The target is the dimethylamine methyltransferase corrinoid protein from an unclassified Methanosarcina, or possibly one domain of it. The site is a mostly helical surface where nonpolar side chains lie among charged ones.

Target sequence: MKKGPNKMADIEGLLHEIADAVISCKQEKVLEEVEKAKAELPPEEIIEKGLSAGMNQVGILFERGKLFLPHVMMAADAMTAGVKLLEESMPTGTREKKPGVIVNGTVEGDVHEIGKSIVSTMAAICWF

The starting design, a 64-residue, two-helix minibinder: SQSELKRAAVAMIIIFILTDAILRILFKENDEDEEIVERIRKRREELKKEMQEIFEELEKAQSS

In silico complex, binder last:
Amino acid sequence: MKKGPNKMADIEGLLHEIADAVISCKQEKVLEEVEKAKAELPPEEIIEKGLSAGMNQVGILFERGKLFLPHVMMAADAMTAGVKLLEESMPTGTREKKPGVIVNGTVEGDVHEIGKSIVSTMAAICWF
Amino acid sequence: SQSELKRAAVAMIIIFILTDAILRILFKENDEDEEIVERIRKRREELKKEMQEIFEELEKAQSS
Repeated sequence: MKKGPNKMADIEGLLHEIADAVISCKQEKVLEEVEKAKAELPPEEIIEKGLSAGMNQVGILFERGKLFLPHVMMAADAMTAGVKLLEESMPTGTREKKPGVIVNGTVEGDVHEIGKSIVSTMAAICWF
Repeated sequence: SQSELKRAAVAMIIIFILTDAILRILFKENDEDEEIVERIRKRREELKKEMQEIFEELEKAQSS
């Protein structure tokens, strides 16, 4: 029953559920929630605010001794599955100037919408 | 310190996951990406080596 589109609350809930699923290492739940979210959100936002946000929270818990390495690896597997689902769903014909982050030197390559999010995430991770 | 190693390990894991996705996208989209793909794979191998060193350090700390 889809009634009255409370889009702001629905969108935040989708991102929150994705992050929680990553934190809980529930790979199938990650895929389910990512599938819902991709109809509402661009892949960059799902990666940054859902998948990577969840993995960042795993990192905080790991740093604080609340989780251990096996949990981290299982959460990583769950994130990987989510990223692959988004990759499969993206239109391949969209071309943008590369963010210039992954490839060294004078790098020119085709980078999907995912590339923008990846550049932003990697910059934040590398510099904290 | 252990906190810094734990943080670095998770950051490297995220980078590894995202660069794996980029490699798949670039490889599918352009045959000229062969050189770029190779460079990324080389950098990921270097990262894997660093991650192994960090994992060894973390396991030593947890075993004590």

Nothing here is measured: the structures are computed, and every verdict on binding is inferred from them. Each design is made from, and compared with, the best so far, called the template. Replacements are always in the binder, and three-letter residue names belong to the target unless marked otherwise.

Binder Ile40, in the second helix, has no lasting hold on the target. What does isoleucine 40 to valine do to affinity?

Result: It leaves predicted affinity about the same, so the template stays. The valine makes no contact either, and contacts gained with Trp127 may offset those lost with Glu63 and Glu87.

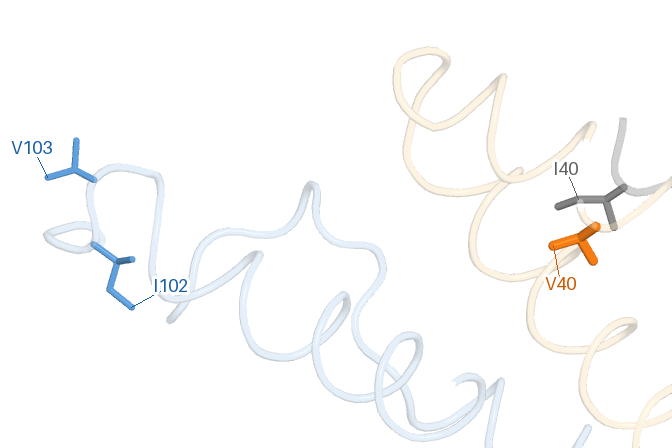
Isoleucine 40 to valine with Ile102 and Val103; in close-ups, old side chains are gray, new ones orange and target residues blue. Each close-up shows one of several predicted models, with close polar atoms joined by dashes; some don't hold up in repeat predictions, and the text doesn't count them.

Binder Leu18, in the first helix, rests against Met79 and Thr121, while its loop residue Asp31 is free. After leucine 18 to lysine and aspartate 31 to methionine, how well does it bind?

Result: Probably better, by prediction, and this becomes the template. The binder repositions, the lysine forms a salt bridge with Glu48, and the methionine grazes Gly115. The charge pairing may help, but neither replacement is tested alone.

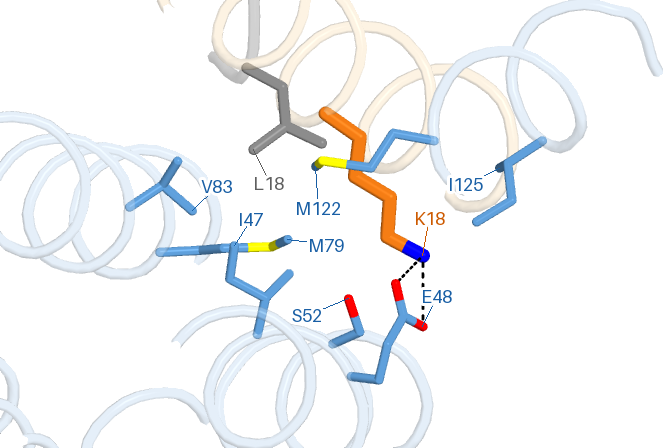
Leucine 18 to lysine, with Glu48, Met79 and Met122.

Binder Val10 sits against Met55, Gly59 and Phe62, and its Thr19 brushes Cys126. Do valine 10 to methionine and threonine 19 to alanine weaken or strengthen the association?

Result: They weaken it in the model. The methionine reaches Val72 but loses Phe62, and the alanine only skims Met122. A compact side chain may fit better opposite Gly59, where the target's backbone lies exposed.

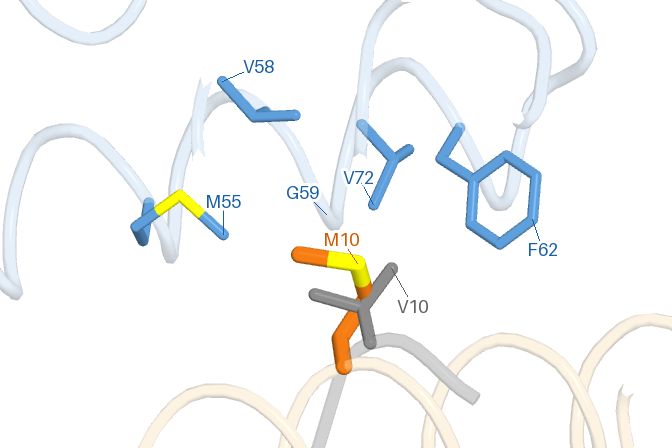
Valine 10 to methionine, with Met55, Gly59, Phe62 and Val72.

Binder Ile14 shares Met55 with binder Val10. Is the effect of valine 10 to alanine with isoleucine 14 to arginine positive, negative or null?

Result: Strongly negative for predicted affinity, and no reliable binding position emerges. Shrinking one nonpolar side chain and charging its neighbor plausibly spoils the fit around Met55.

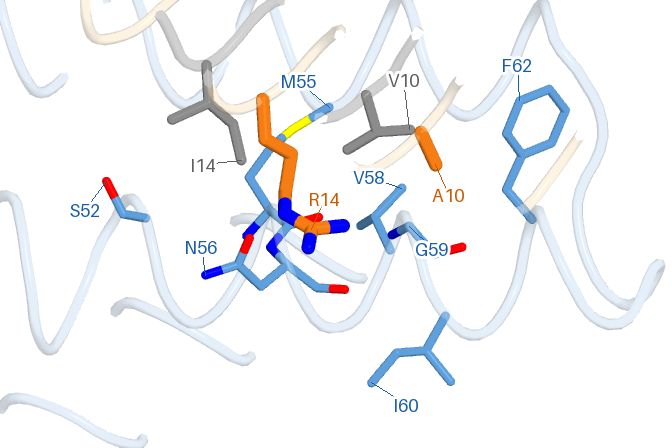
Valine 10 to alanine and isoleucine 14 to arginine, overlaid on the template's pose, with Met55, Gly59 and Phe62.

Binder Ala9 and Ala11 make no lasting contact, its Lys18 pairs with Glu48, and its Lys28 hydrogen-bonds to the Glu87 backbone. What happens to affinity with alanine 9 to phenylalanine, alanine 11 to glutamate, lysine 18 to leucine and lysine 28 to arginine?

Result: Predicted affinity rises greatly, and all four enter the template. In an adjusted pose, the phenylalanine nestles against Leu69, Val72 and Met73, and the restored leucine meets Met79 and Met122. The arginine keeps the backbone bond and adds Thr92, while the glutamate stays free. Burying more nonpolar surface is a likely reason, and the Glu48 salt bridge is evidently dispensable.

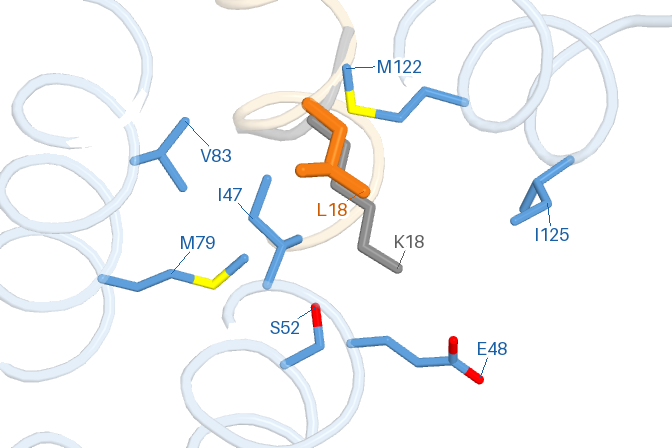
Lysine 18 to leucine, with Glu48, Met79 and Met122.

Near the end of the second helix, binder Gln62 lies against Phe68 and Leu69 and hydrogen-bonds to the Leu69 backbone. How well does the design bind after glutamine 62 to glutamate?

Result: It is expected to bind better, and becomes the template. The glutamate makes the same contacts, and binder Leu18 loses Met122, so the contacts do not explain the gain.

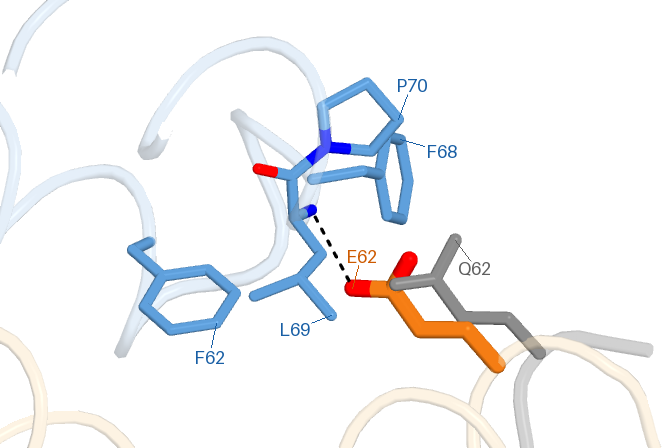
Glutamine 62 to glutamate, with Phe68, Leu69 and Pro70.

Binder Leu18 now touches Ile47 and Met79, and its Glu62 holds Phe68 and Leu69. Do leucine 18 to arginine and glutamate 62 to lysine weaken or strengthen the association?

Result: They weaken the modelled association. The arginine keeps Ile47 and hydrogen-bonds to Ser120 but leaves Met79, and the lysine lets go of the target. Since lysine at 18 appeared in an improved design, position 62 is the likelier culprit, though neither is isolated.

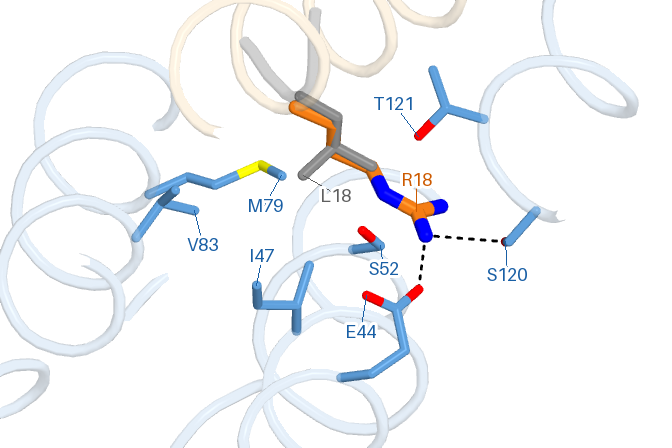
Leucine 18 to arginine, with Ile47, Met79 and Ser120.

Is the effect of glutamate 62 to proline, at that same contact with Phe68 and Leu69, positive, negative or null?

Result: Negative, as computed. The proline does not reach the target, and the binder shifts, losing contacts with Met55, Val83 and Ile47 while gaining Met122 and Cys126. Proline cannot reproduce glutamate's hydrogen bonding and may also disturb the helix end.

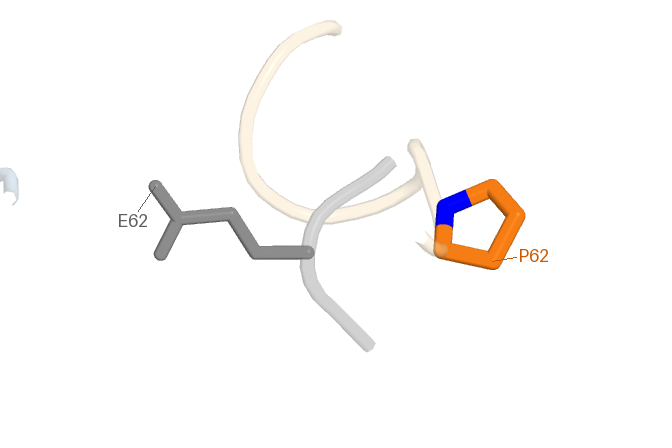
Glutamate 62 to proline, with the old binder overlaid on the new pose and no target residue near enough to draw.

Binder Ala21 grazes Val83 and Glu87, its loop residue Glu34 is free, its Arg43 leans on Ile125 and Phe128, and its Glu62 holds Phe68 and Leu69. What do alanine 21 to isoleucine, glutamate 34 to asparagine, arginine 43 to alanine and glutamate 62 to leucine do to affinity?

Result: They sharply reduce predicted affinity. The isoleucine presses against Val83, Glu87 and Met90, positions 34 and 43 are out of contact, and the leucine merely brushes Leu69. The binder moves, perhaps because of added bulk at 21 or the lost backbone bond at 62.

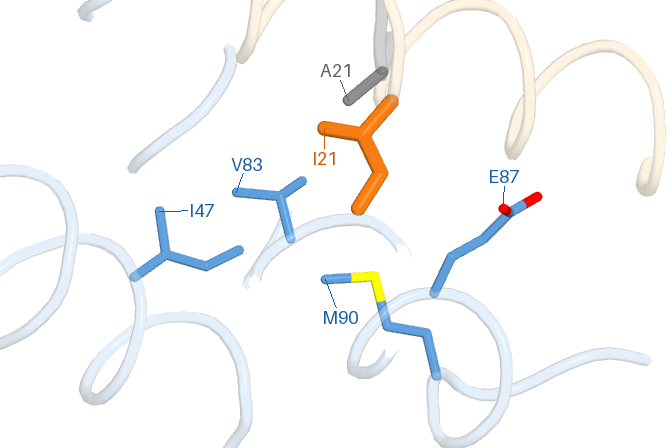
Alanine 21 to isoleucine, with Val83, Glu87 and Met90.

Take just binder Glu34, which is free, and its Arg43, against Ile125 and Phe128. After glutamate 34 to lysine and arginine 43 to asparagine, how well does it bind?

Result: Probably about as well as before, by prediction, so the template stays. Neither new residue engages the target, while binder Leu18 picks up Met122 and Cys126. The arginine's contacts seem expendable, which points toward positions 21 and 62 in the previous design.

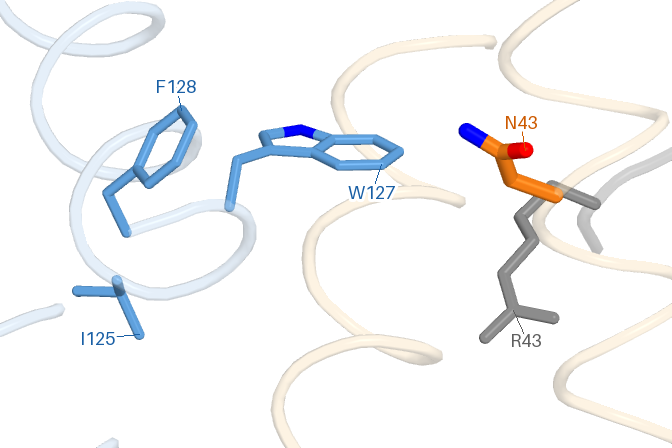
Arginine 43 to asparagine, with Ile125, Trp127 and Phe128.

Binder Lys6 touches Phe62 and Glu63 and bonds to the Phe62 backbone. Its Ala21 grazes Val83 and Glu87, its Ile25 meets Met90, and its Glu62 holds Phe68 and Leu69. Do lysine 6 to arginine, alanine 21 to arginine, isoleucine 25 to valine and glutamate 62 to valine weaken or strengthen the association?

Result: They greatly weaken it in the model. The binder's Arg21 gains a salt bridge with Glu87 and its Val25 keeps Met90, but its Arg6 loses the backbone bond and its Val62 detaches. Binder Ile17 also leaves Val83, perhaps displaced by the bulk at 21.

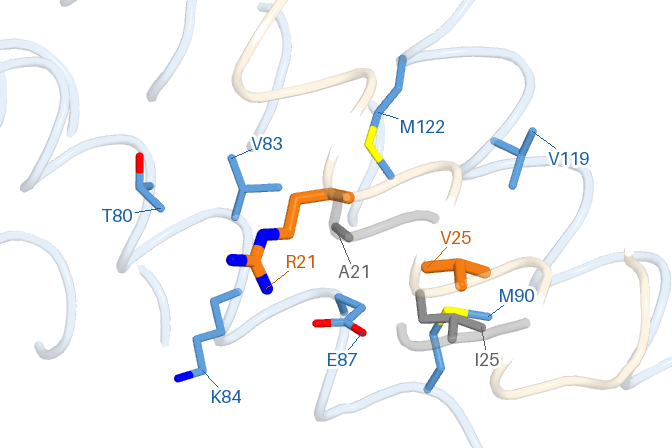
Alanine 21 to arginine and isoleucine 25 to valine, with Val83, Glu87 and Met90.

Binder Phe9 lies against Leu69, Val72 and Met73. Is the effect of phenylalanine 9 to isoleucine positive, negative or null?

Result: Negative for predicted affinity. The isoleucine holds none of these, the binder shifts, and its Lys6 loses the bond to the Phe62 backbone. Being nonpolar is apparently not enough: this patch seems to need the ring's reach and breadth.

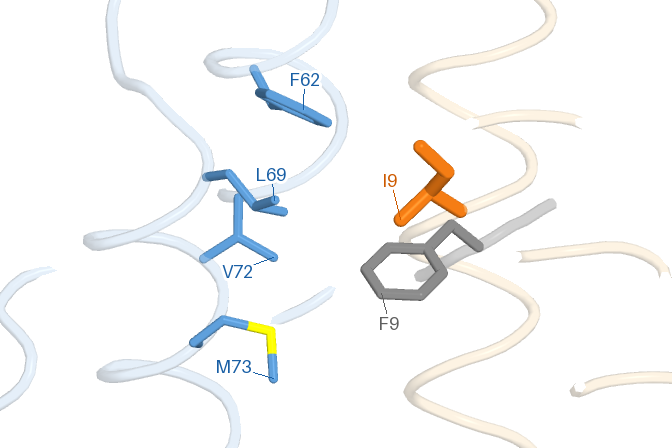
Phenylalanine 9 to isoleucine, with Leu69, Val72 and Met73.

Binder Arg24 pairs with Glu87 but sits close to the like-charged Lys84, and its Glu29 touches Thr92 and pairs with Arg95. What do arginine 24 to serine and glutamate 29 to alanine do to affinity?

Result: They leave computed affinity roughly unchanged, and the template stays. The serine hydrogen-bonds to Glu87, and the alanine skims Thr94 and Val111. These salt bridges may be worth little, or relief from Lys84 repulsion may offset their loss.

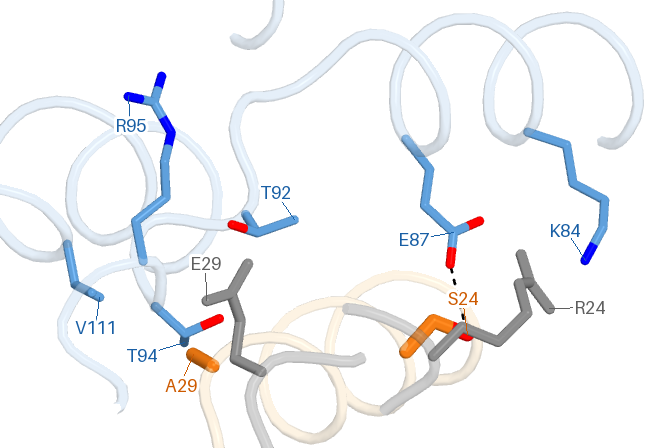
Arginine 24 to serine and glutamate 29 to alanine, with Lys84, Glu87 and Arg95.

Binder Ile17 meets Ala76, Met79 and Val83, and its Ile22 meets Ile118 and Met122. Its Arg28 bonds to the backbone of Glu87 and Met90, and its Glu59 brushes Leu69. After isoleucine 17 to methionine, isoleucine 22 to valine, arginine 28 to glutamate and glutamate 59 to aspartate, how well does it bind?

Result: It is expected to bind far less well. The methionine trades Ala76 for Thr80, the valine loses Ile118, and the aspartate still brushes Leu69. The glutamate at 28 cannot donate hydrogen bonds to backbone carbonyls, a plausible part of the loss.

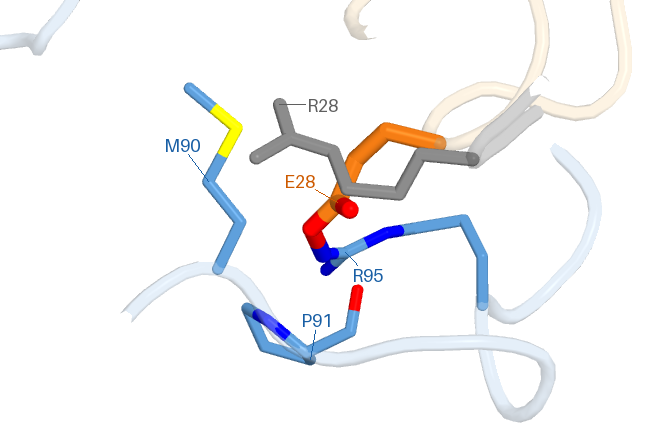
Arginine 28 to glutamate, with the old binder overlaid on the new pose, beside Met90, Pro91 and Arg95.

Binder Phe9 covers Leu69, Val72 and Met73, and its Thr19 grazes Thr121. Its Ile22 meets Ile118 and Met122, and its Arg43 meets Ile125 and Phe128. Do phenylalanine 9 to lysine, threonine 19 to valine, isoleucine 22 to valine and arginine 43 to tyrosine weaken or strengthen the association?

Result: They severely weaken the predicted association, leaving the binder's placement uncertain. A charge facing the nonpolar patch at position 9 is a natural suspect, though the other replacements may contribute.

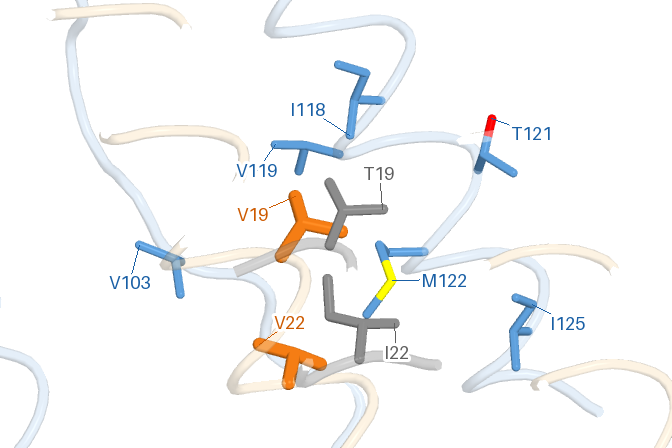
Threonine 19 to valine and isoleucine 22 to valine, with Ile118, Thr121 and Met122.

Binder Ile14 rests on Met55 and Met79. Is the effect of isoleucine 14 to tyrosine positive, negative or null?

Result: Negative in the model. The tyrosine keeps both methionines and adds Ile125, but the binder shifts, its Ile13 leaving Met55 and its Leu18 leaving Ile47. The ring probably takes up more room than its neighbors can spare.

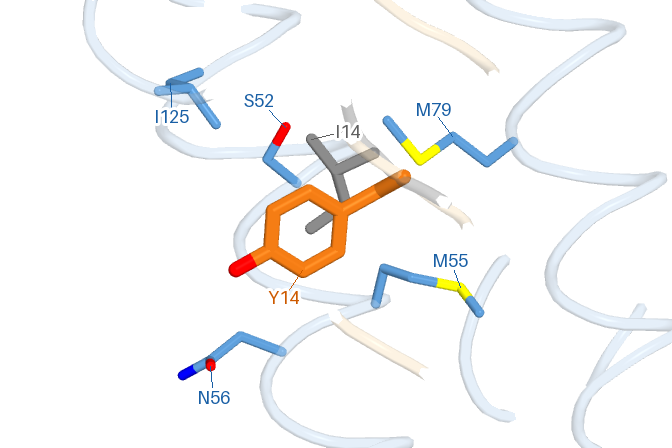
Isoleucine 14 to tyrosine, with Met55, Met79 and Ile125.

Binder Val10 sits against Met55, Gly59 and Phe62, and its Arg24 against Lys84 and Glu87. Its Ile40 now touches Met122, and its Phe55 touches Leu69 and Met73. What do valine 10 to glutamate, arginine 24 to asparagine, isoleucine 40 to proline and phenylalanine 55 to valine do to affinity?

Result: They greatly reduce predicted affinity, and no dependable complex is modelled. A buried charge at 10, a helix-breaking proline and the loss of an aromatic ring could each be responsible.

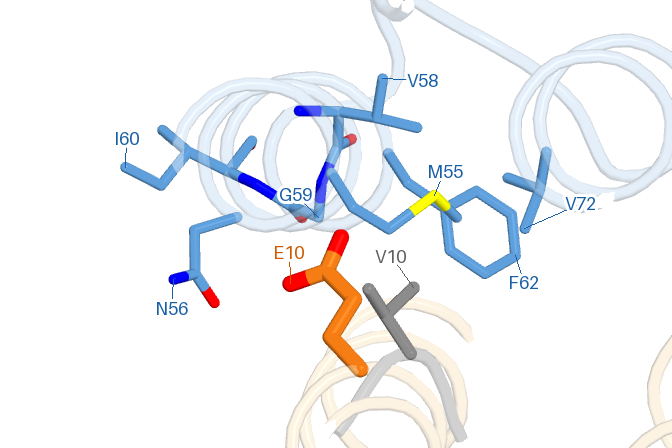
Valine 10 to glutamate, overlaid on the template's pose, with Met55, Gly59 and Phe62.

The best design overall is the template that introduced glutamate 62. It also carries phenylalanine 9, glutamate 11, arginine 28 and methionine 31, and is predicted to bind far better than the start, with a confidently modelled interface.

Its sequence: SQSELKRAFVEMIIIFILTDAILRILFRENMEDEEIVERIRKRREELKKEMQEIFEELEKAESS

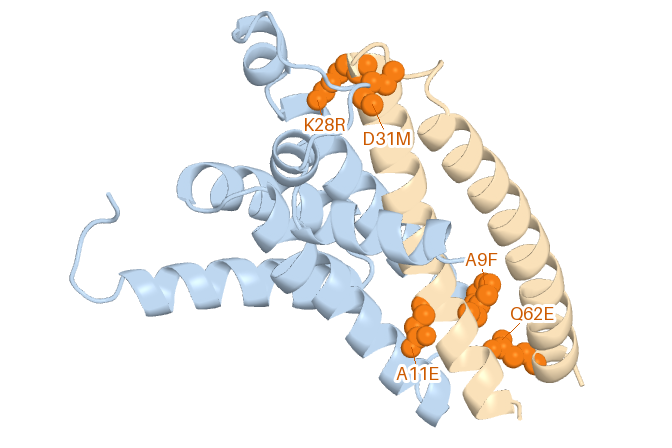
The final complex, with the target pale blue, the binder pale orange and side chains that differ from the start as orange spheres.

For this target, the predictions favor a well-fitted nonpolar face on the binder's first helix: phenylalanine at 9 against Leu69, Val72 and Met73, a compact valine at 10 opposite Gly59, and isoleucine at 14 against Met55 and Met79. Aliphatic residues at 17, 18 and 22 extend that face, though 18 can accept lysine. Backbone hydrogen bonds from the binder's Lys6, Arg28 and Glu62 flank it, and glutamate is the best residue tried at 62. Positions 24, 29, 34 and 43 appear more forgiving.

The predictions disfavor isoleucine at 9, tyrosine at 14 and proline at 62. With less certainty, because these come in combinations, they also argue against charges at 9, 10 or 14, bulk at 21 and an acidic residue at 28.